The target is a PadR-like family transcriptional regulator from the Bacteroidota/Chlorobiota group. Its binding site is a largely helical surface flanked by loops and strands, and the design set against it is an 83-residue minibinder.

Target sequence: MKNKGLGEFEELVLLAVCILKGEAYGINVKKEVEKHSGRSVLLGAVHITLYRLQDKGLLTSEMGGNTEKRGDRRKRLFEITTEGMKQLEAAQDVRQKMWSLIPQLNSGQ

Starting binder: GYEAMEAAVVKVFFEFDPEALFTDDQIEEIMKFFLAQLKNIAFLEEMIRQGREYKAQETNPDRIEQYKGFEEYLLRKLAEAKQ

Predicted complex (target, then binder):
Amino acid sequence: MKNKGLGEFEELVLLAVCILKGEAYGINVKKEVEKHSGRSVLLGAVHITLYRLQDKGLLTSEMGGNTEKRGDRRKRLFEITTEGMKQLEAAQDVRQKMWSLIPQLNSGQ
Amino acid sequence: GYEAMEAAVVKVFFEFDPEALFTDDQIEEIMKFFLAQLKNIAFLEEMIRQGREYKAQETNPDRIEQYKGFEEYLLRKLAEAKQ
């Protein structure tokens, strides 16, 4: 079995795109990943990961205005595809299954 | 000019806080320039050279892995551009 699937960082980027819903451009994705992971994230890494995920068919993008009602500043906005969501769910299912097999994982009051 | 935009790409890619240097709109324009240069062999070679210098000075494991990813991506684009 090949060790192919979402890399950990790719998964975080996909999750961030899902969270941002219509506001997922490079800087926002960087901020979202940093906020939840506590990692130091380079903006360049976010961009090449977004492009790579798009090349794999896991994201689509188009030029869009920002979501502010008063202005239209063109940003490249990313959205997850059906295949992207499937791969994200598959990665989570593995973790969820393994967590459920850990003996006595509870607070034991 | 070209040299100014090349330097800006380096800062957006490799600096920790490019938002201290550029607005969101400027970053989007800088990234459009980057994408337009993906067949420019000299540009790709300079990006690889500078990325290796940043990686050599870096001590944060998360950033080191990100610099390795940059190098891998840029080397692939360079190979494509030479075909």

The target offers a mostly nonpolar patch formed by Leu42, Leu43, Gly44, Ala45, Ile48 and Tyr51, along with charged residues such as Lys31, Lys75 and Arg76. Every structure and verdict here comes from computation, and none from measurement. Each mutant is made from the best design so far, called the template, and is compared with it.

In the binder's fourth helix, Gln66 hydrogen-bonds to the backbone of target Ser40 and Leu42, while Tyr73 rests against target Ile48. Can swapping glutamine 66 to asparagine and tyrosine 73 to leucine be regarded as beneficial for engaging the target?

Result: No, the pair is predicted to be highly detrimental. Asn66 only grazes the target loop, and Leu73 has no lasting contact. Both side chains probably fall short of their partners, though the blame cannot be divided between them.

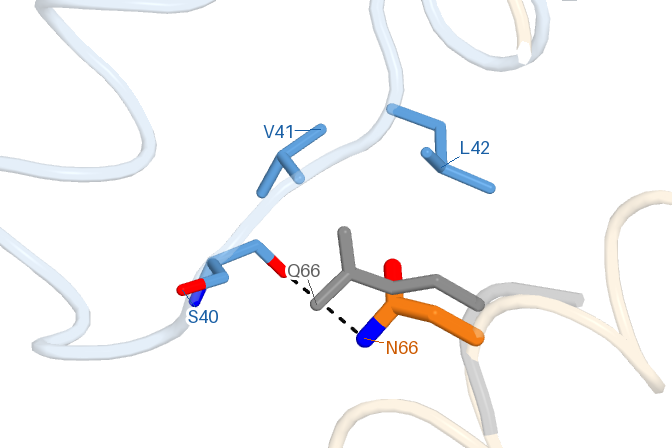
Glutamine 66 to asparagine near target Ser40, Val41 and Leu42, with the old binder laid onto the new pose, the old side chain gray, the new one orange and target residues blue. These views use one predicted model apiece and draw its polar contacts as dashes; the text follows the consensus of the predictions, so the two can differ.

Binder Glu15 sits in a loop and just brushes target Leu42. Does changing glutamate 15 to aspartate make a better or a worse binder?

Result: Neither; predicted binding stays comparable, and the template is unchanged. Asp15 is just as peripheral. Binder Asp25 gains a salt bridge to target Arg74, while other contacts shift around target Leu42.

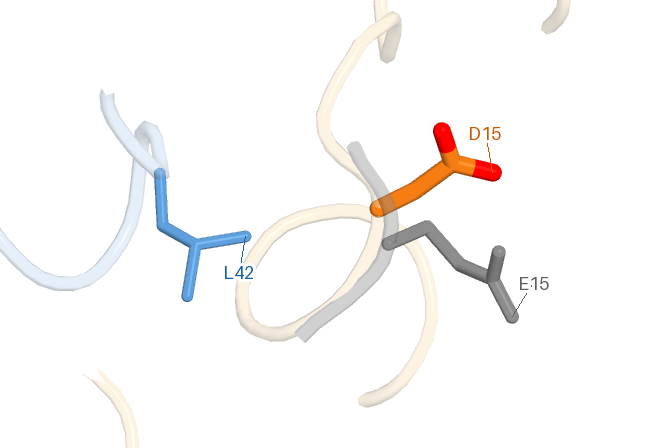
Glutamate 15 to aspartate beside target Leu42.

The binder's Ile27, in its second helix, nestles against the target's Ile27 and Leu43. Might swapping isoleucine 27 to phenylalanine make this a weaker binder?

Result: Yes, a far weaker one in the prediction. The ring keeps target Leu43 but loses target Ile27, and salt bridges to target Lys31 and Lys75 disappear. It may be too bulky to let the helix settle.

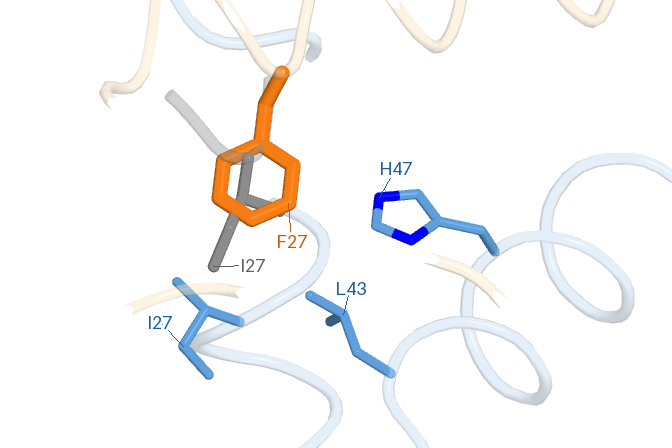
Isoleucine 27 to phenylalanine among target Ile27, Leu43 and His47.

Binder Phe13, in the first helix, lies against target Gly44 and Ile48, and the loop residue Phe16 meets target Ser40. Would changing phenylalanine 13 to leucine and phenylalanine 16 to proline strengthen the binder's grip?

Result: Yes, modelled binding strengthens, and this mutant becomes the template. Leu13 keeps the same partners, while Pro16 only skims target Leu42. Leucine may fit more easily, or proline may stiffen the loop, but neither swap can be credited alone.

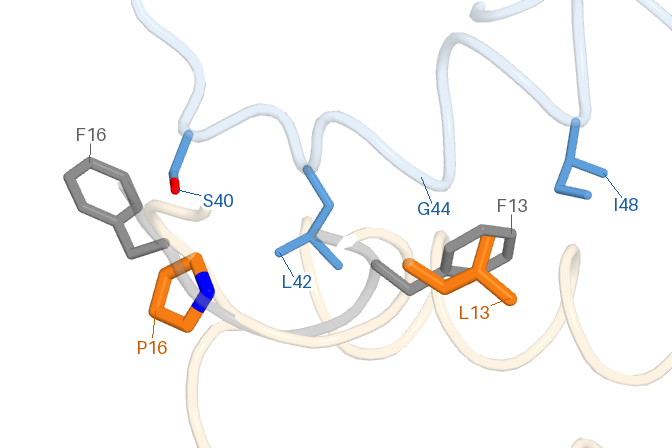
Phenylalanine 13 to leucine and phenylalanine 16 to proline, with target Ser40, Leu42, Gly44 and Ile48.

Met31, in the binder's second helix, leans on target His47 and Tyr51. Can swapping methionine 31 to glutamate be considered beneficial?

Result: No, it is detrimental to predicted binding. Glu31 hydrogen-bonds to target His47 but gives up Tyr51. A flexible nonpolar chain seems to suit these rings better than a carboxylate, which is costly to remove from water.

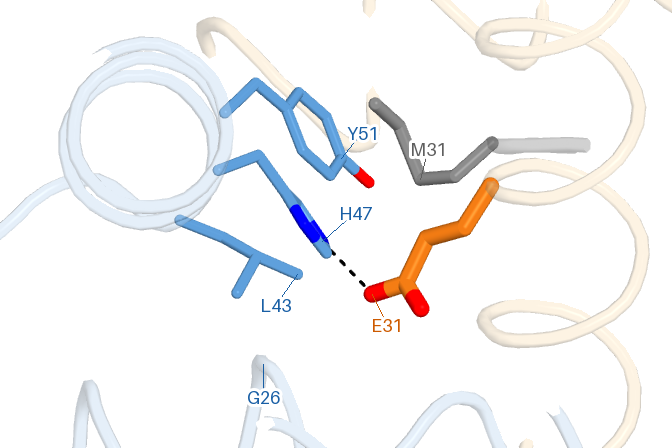
Methionine 31 to glutamate near target Gly26, Leu43, His47 and Tyr51.

The template's Leu13 covers target Gly44 and Ile48. Would you expect a better or a worse binder from changing leucine 13 to lysine?

Result: A worse binder, as modelled. Lys13 finds no stable partner, and binder Phe34 and Phe70 lose touch with target Tyr51 and Leu42, respectively. The charged tip probably prefers water to this nonpolar patch.

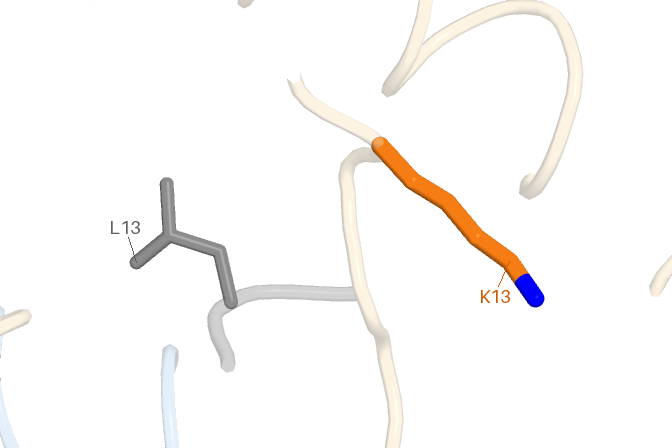
Leucine 13 to lysine, with the old binder laid onto the new pose and no target residue close enough to draw.

Gln57, in the binder's third helix, makes no sustained contact with the target. Might changing glutamine 57 to lysine weaken binding?

Result: The prediction is no weaker, just equivalent, so the template stands. Lys57 also stays clear of the target, which likely explains why the added charge matters little.

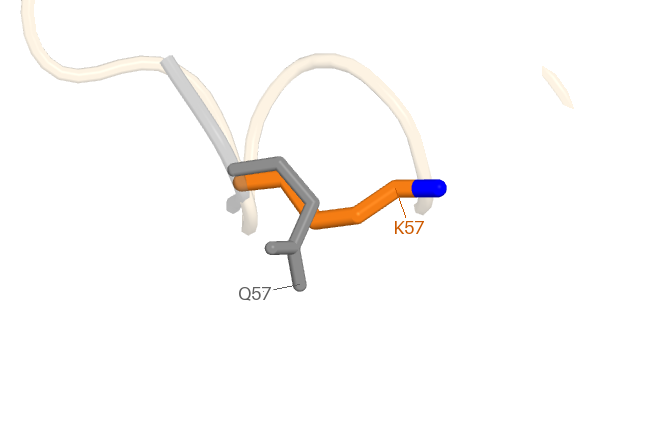
Glutamine 57 to lysine, with no target residue near enough to show.

Binder Glu15, now next to Pro16, still makes only glancing contact with target Leu42. Would swapping glutamate 15 to aspartate strengthen this template's grip?

Result: Yes, it strengthens predicted binding and is carried forward. Asp15 remains marginal, and binder Asp25 gains a salt bridge to target Arg74. That bridge also appears when the same swap leaves the starting design no better, so the contacts do not explain the gain. The altered loop may matter.

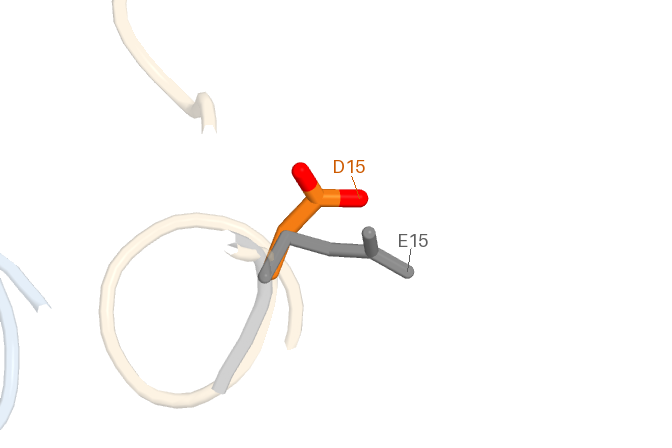
Glutamate 15 to aspartate, with no target residue within drawing distance.

Binder Ile27 still sits against target Ile27 and Leu43. Can changing isoleucine 27 to valine be regarded as beneficial?

Result: No, it is computed to be inconsequential and is not kept. Val27 holds both partners. Set beside the phenylalanine mutant, this suggests a position suited to compact, branched side chains.

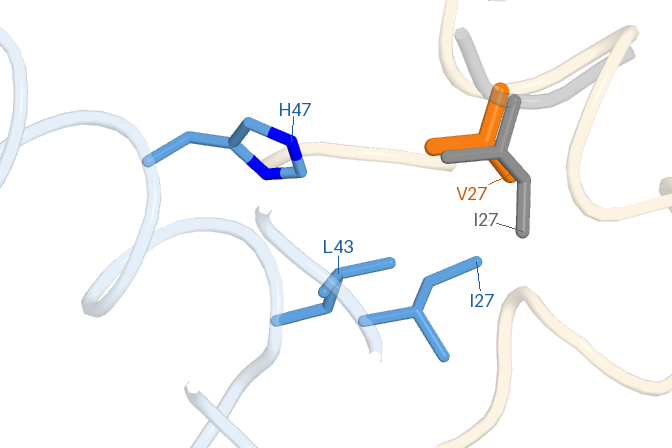
Isoleucine 27 to valine among target Ile27, Leu43 and His47.

Leu35, in the binder's second helix, presses against target Tyr51 and Arg76. Does swapping leucine 35 to glycine give a better or a worse binder?

Result: A worse binder is predicted. Gly35 has no side chain to reach either partner, and binder Met31 also loses target Tyr51. Glycine may loosen the helix as well.

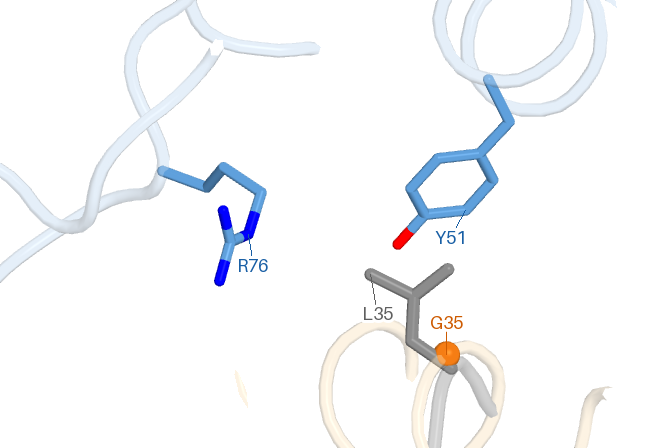
Leucine 35 to glycine beside target Tyr51 and Arg76.

From the binder's fourth helix, Arg63 hydrogen-bonds to target Ser40. Do you think changing arginine 63 to asparagine makes a weaker binder?

Result: Not weaker, just equivalent in the model, and the template keeps arginine. Asn63 trades the hydrogen bond for contact with target Leu42, suggesting that the bond is replaceable.

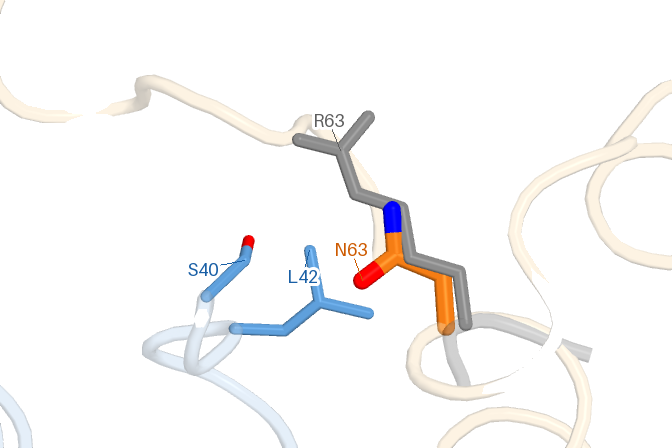
Arginine 63 to asparagine near target Ser40 and Leu42.

In this template, Tyr73 lies across target Ile48, Tyr51 and Arg52. Would swapping tyrosine 73 to phenylalanine tighten the binder's hold?

Result: No, it weakens the predicted grip. Phe73 keeps the same neighbours, but packing is lost elsewhere, including that of binder Leu13 with target Ile48 and binder Met31 with target Tyr51. The hydroxyl appears to matter, though the contacts do not show how.

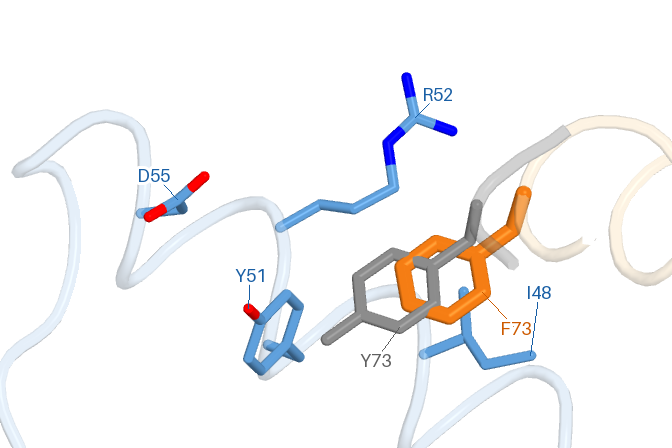
Tyrosine 73 to phenylalanine with target Ile48, Tyr51, Arg52 and Asp55.

Binder Val12, in the first helix, lightly touches target Leu43 and Gly44, while binder Leu35 meets target Tyr51 and Arg76. Can changing valine 12 to isoleucine and leucine 35 to proline be counted as beneficial?

Result: No, the combination is modelled as detrimental. Ile12 settles against target Leu43, and Pro35 retains only target Tyr51. Binder Glu28 also loses its hydrogen bond to the backbone of target Arg76. Proline distorting the second helix is a plausible cause, although neither swap is tested alone.

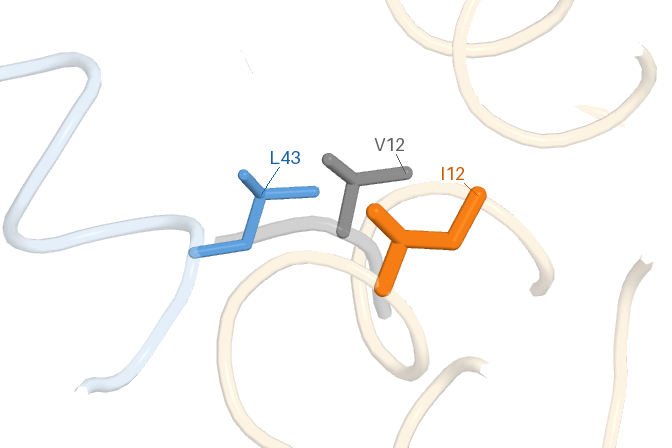
Valine 12 to isoleucine beside target Leu43.

Lys32, in the binder's second helix, has no consistent partner on the target. Would changing lysine 32 to glutamate make a better or a worse binder?

Result: A better binder, by prediction, and it becomes the template. Glu32 touches target Met63 and forms a salt bridge with target Arg76. Reversing the charge likely lets an idle position complement this positive edge of the site.

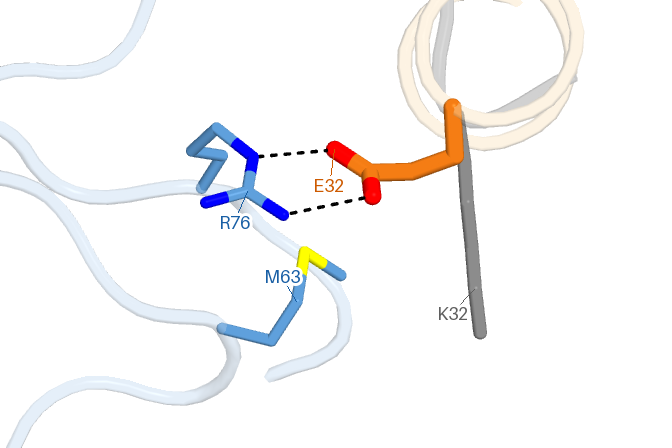
Lysine 32 to glutamate near target Met63 and Arg76.

Binder Leu13 now rests on target Ile48. Might swapping leucine 13 to histidine leave the binder weaker?

Result: Not weaker; computed binding is equivalent, and leucine stays. His13 hydrogen-bonds to target His47 and, backbone to backbone, to Gly44, but binder Ile27 loses its packing. The gains and losses may cancel. Unlike lysine, histidine is usually neutral, which could explain why it is tolerated.

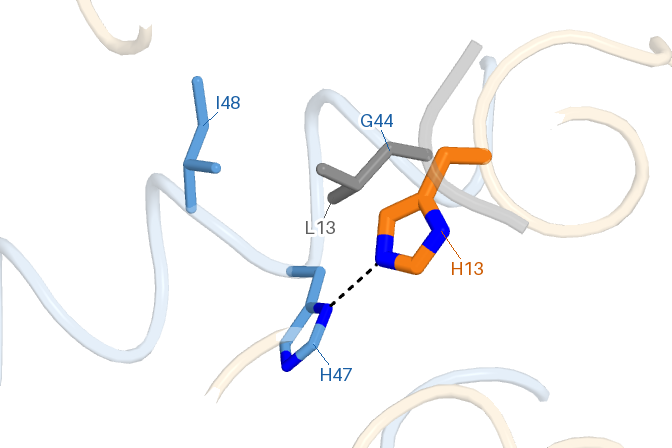
Leucine 13 to histidine with target Gly44, His47 and Ile48.

Binder Asp15 grazes target Leu42, and Asp24, in the binder's second helix, contacts target Ile27. Would changing aspartate 15 to tryptophan and aspartate 24 to tyrosine strengthen the grip?

Result: No, predicted binding stays roughly where it was, and neither swap is kept. Trp15 remains peripheral, while Tyr24 keeps target Ile27 and hydrogen-bonds to target Lys31. Losing the salt bridge between binder Asp25 and target Lys75 may offset that gain.

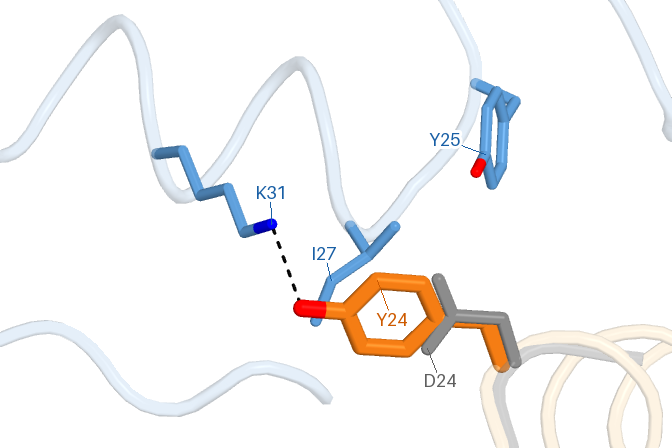
Aspartate 24 to tyrosine near target Tyr25, Ile27 and Lys31.

The template's Asp25 pairs with target Lys75, while its Asp15 scarcely reaches target Leu42. Can swapping aspartate 15 to valine and aspartate 25 to glutamine be regarded as beneficial?

Result: No, the pair is predicted to be inconsequential, leaving the template in place. Val15 stays on the fringe, and Gln25 hydrogen-bonds to the backbone of target Gly71, perhaps making up for the lost salt bridge.

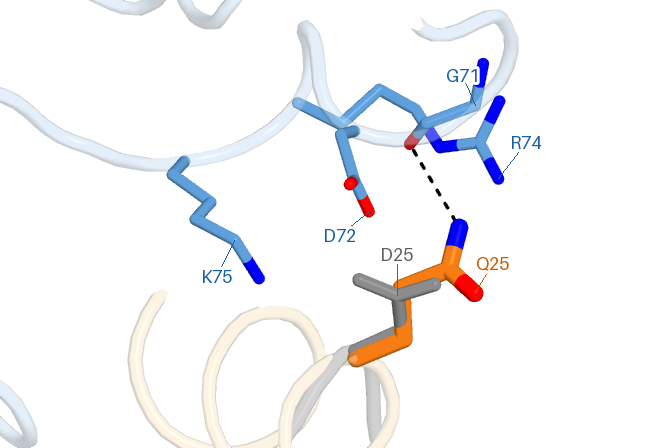
Aspartate 25 to glutamine with target Gly71, Asp72, Arg74 and Lys75.

Glu19, in a binder loop, makes only faint contact with target Ile27 and Lys31. Does changing glutamate 19 to leucine yield a better or a worse binder?

Result: Neither; it stays comparable in the model and is not adopted. Leu19 lies against target Ile27, but this contact may be too exposed to add much.

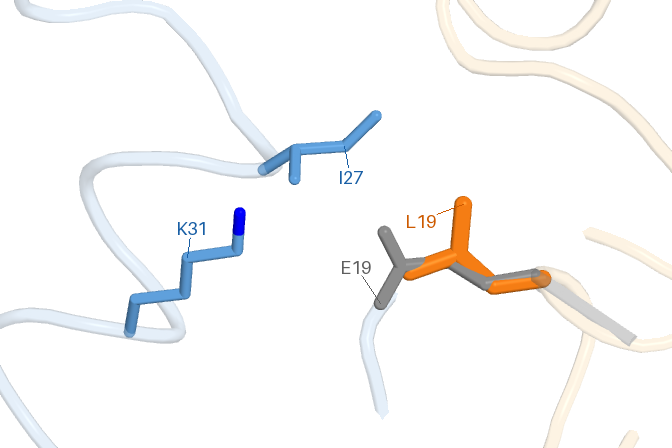
Glutamate 19 to leucine beside target Ile27 and Lys31.

The best design overall combines phenylalanine 13 to leucine, glutamate 15 to aspartate, phenylalanine 16 to proline and lysine 32 to glutamate. It is predicted to bind far better than the start, and its interface is modelled with confidence.

Final binder: GYEAMEAAVVKVLFDPDPEALFTDDQIEEIMEFFLAQLKNIAFLEEMIRQGREYKAQETNPDRIEQYKGFEEYLLRKLAEAKQ

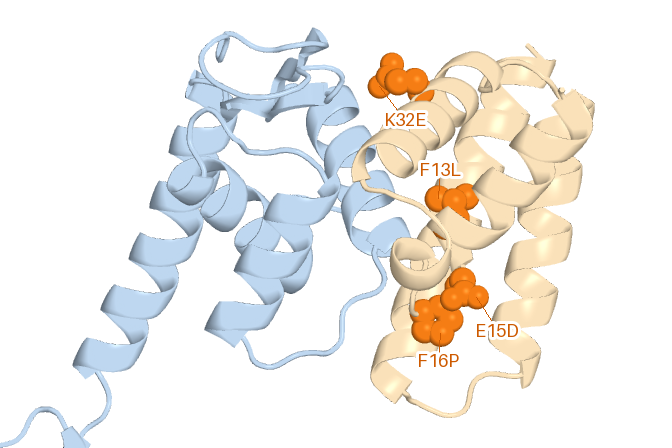
The whole final complex, with the target pale blue, the binder pale orange and the side chains that differ from the start as orange spheres.

The predictions favor a binder that covers the target's nonpolar patch mainly with its second and fourth helices. In the second, that means a compact isoleucine or valine at position 27 against target Ile27 and Leu43, with nonpolar Met31, Phe34 and Leu35 gathered around target Tyr51. In the fourth, binder Gln66 reaches the backbone of target Leu42, binder Tyr67 and Phe70 lie against that same leucine, and tyrosine is preferred to phenylalanine at position 73. Binder position 13 accepts leucine or histidine, with the leucine favored alongside Pro16.

At the positive edge of the site, the predictions favor glutamate at binder position 32, facing target Arg76, whose backbone is held by binder Glu28. Binder positions 19, 24, 25, 57 and 63 tolerate the swaps tried, and the effect at position 15 depends on its surroundings. The changes to avoid in the binder are a bulky ring at 27, lysine at 13, glutamate at 31, glycine and probably proline at 35, and shortening the side chains at 66 and 73 together.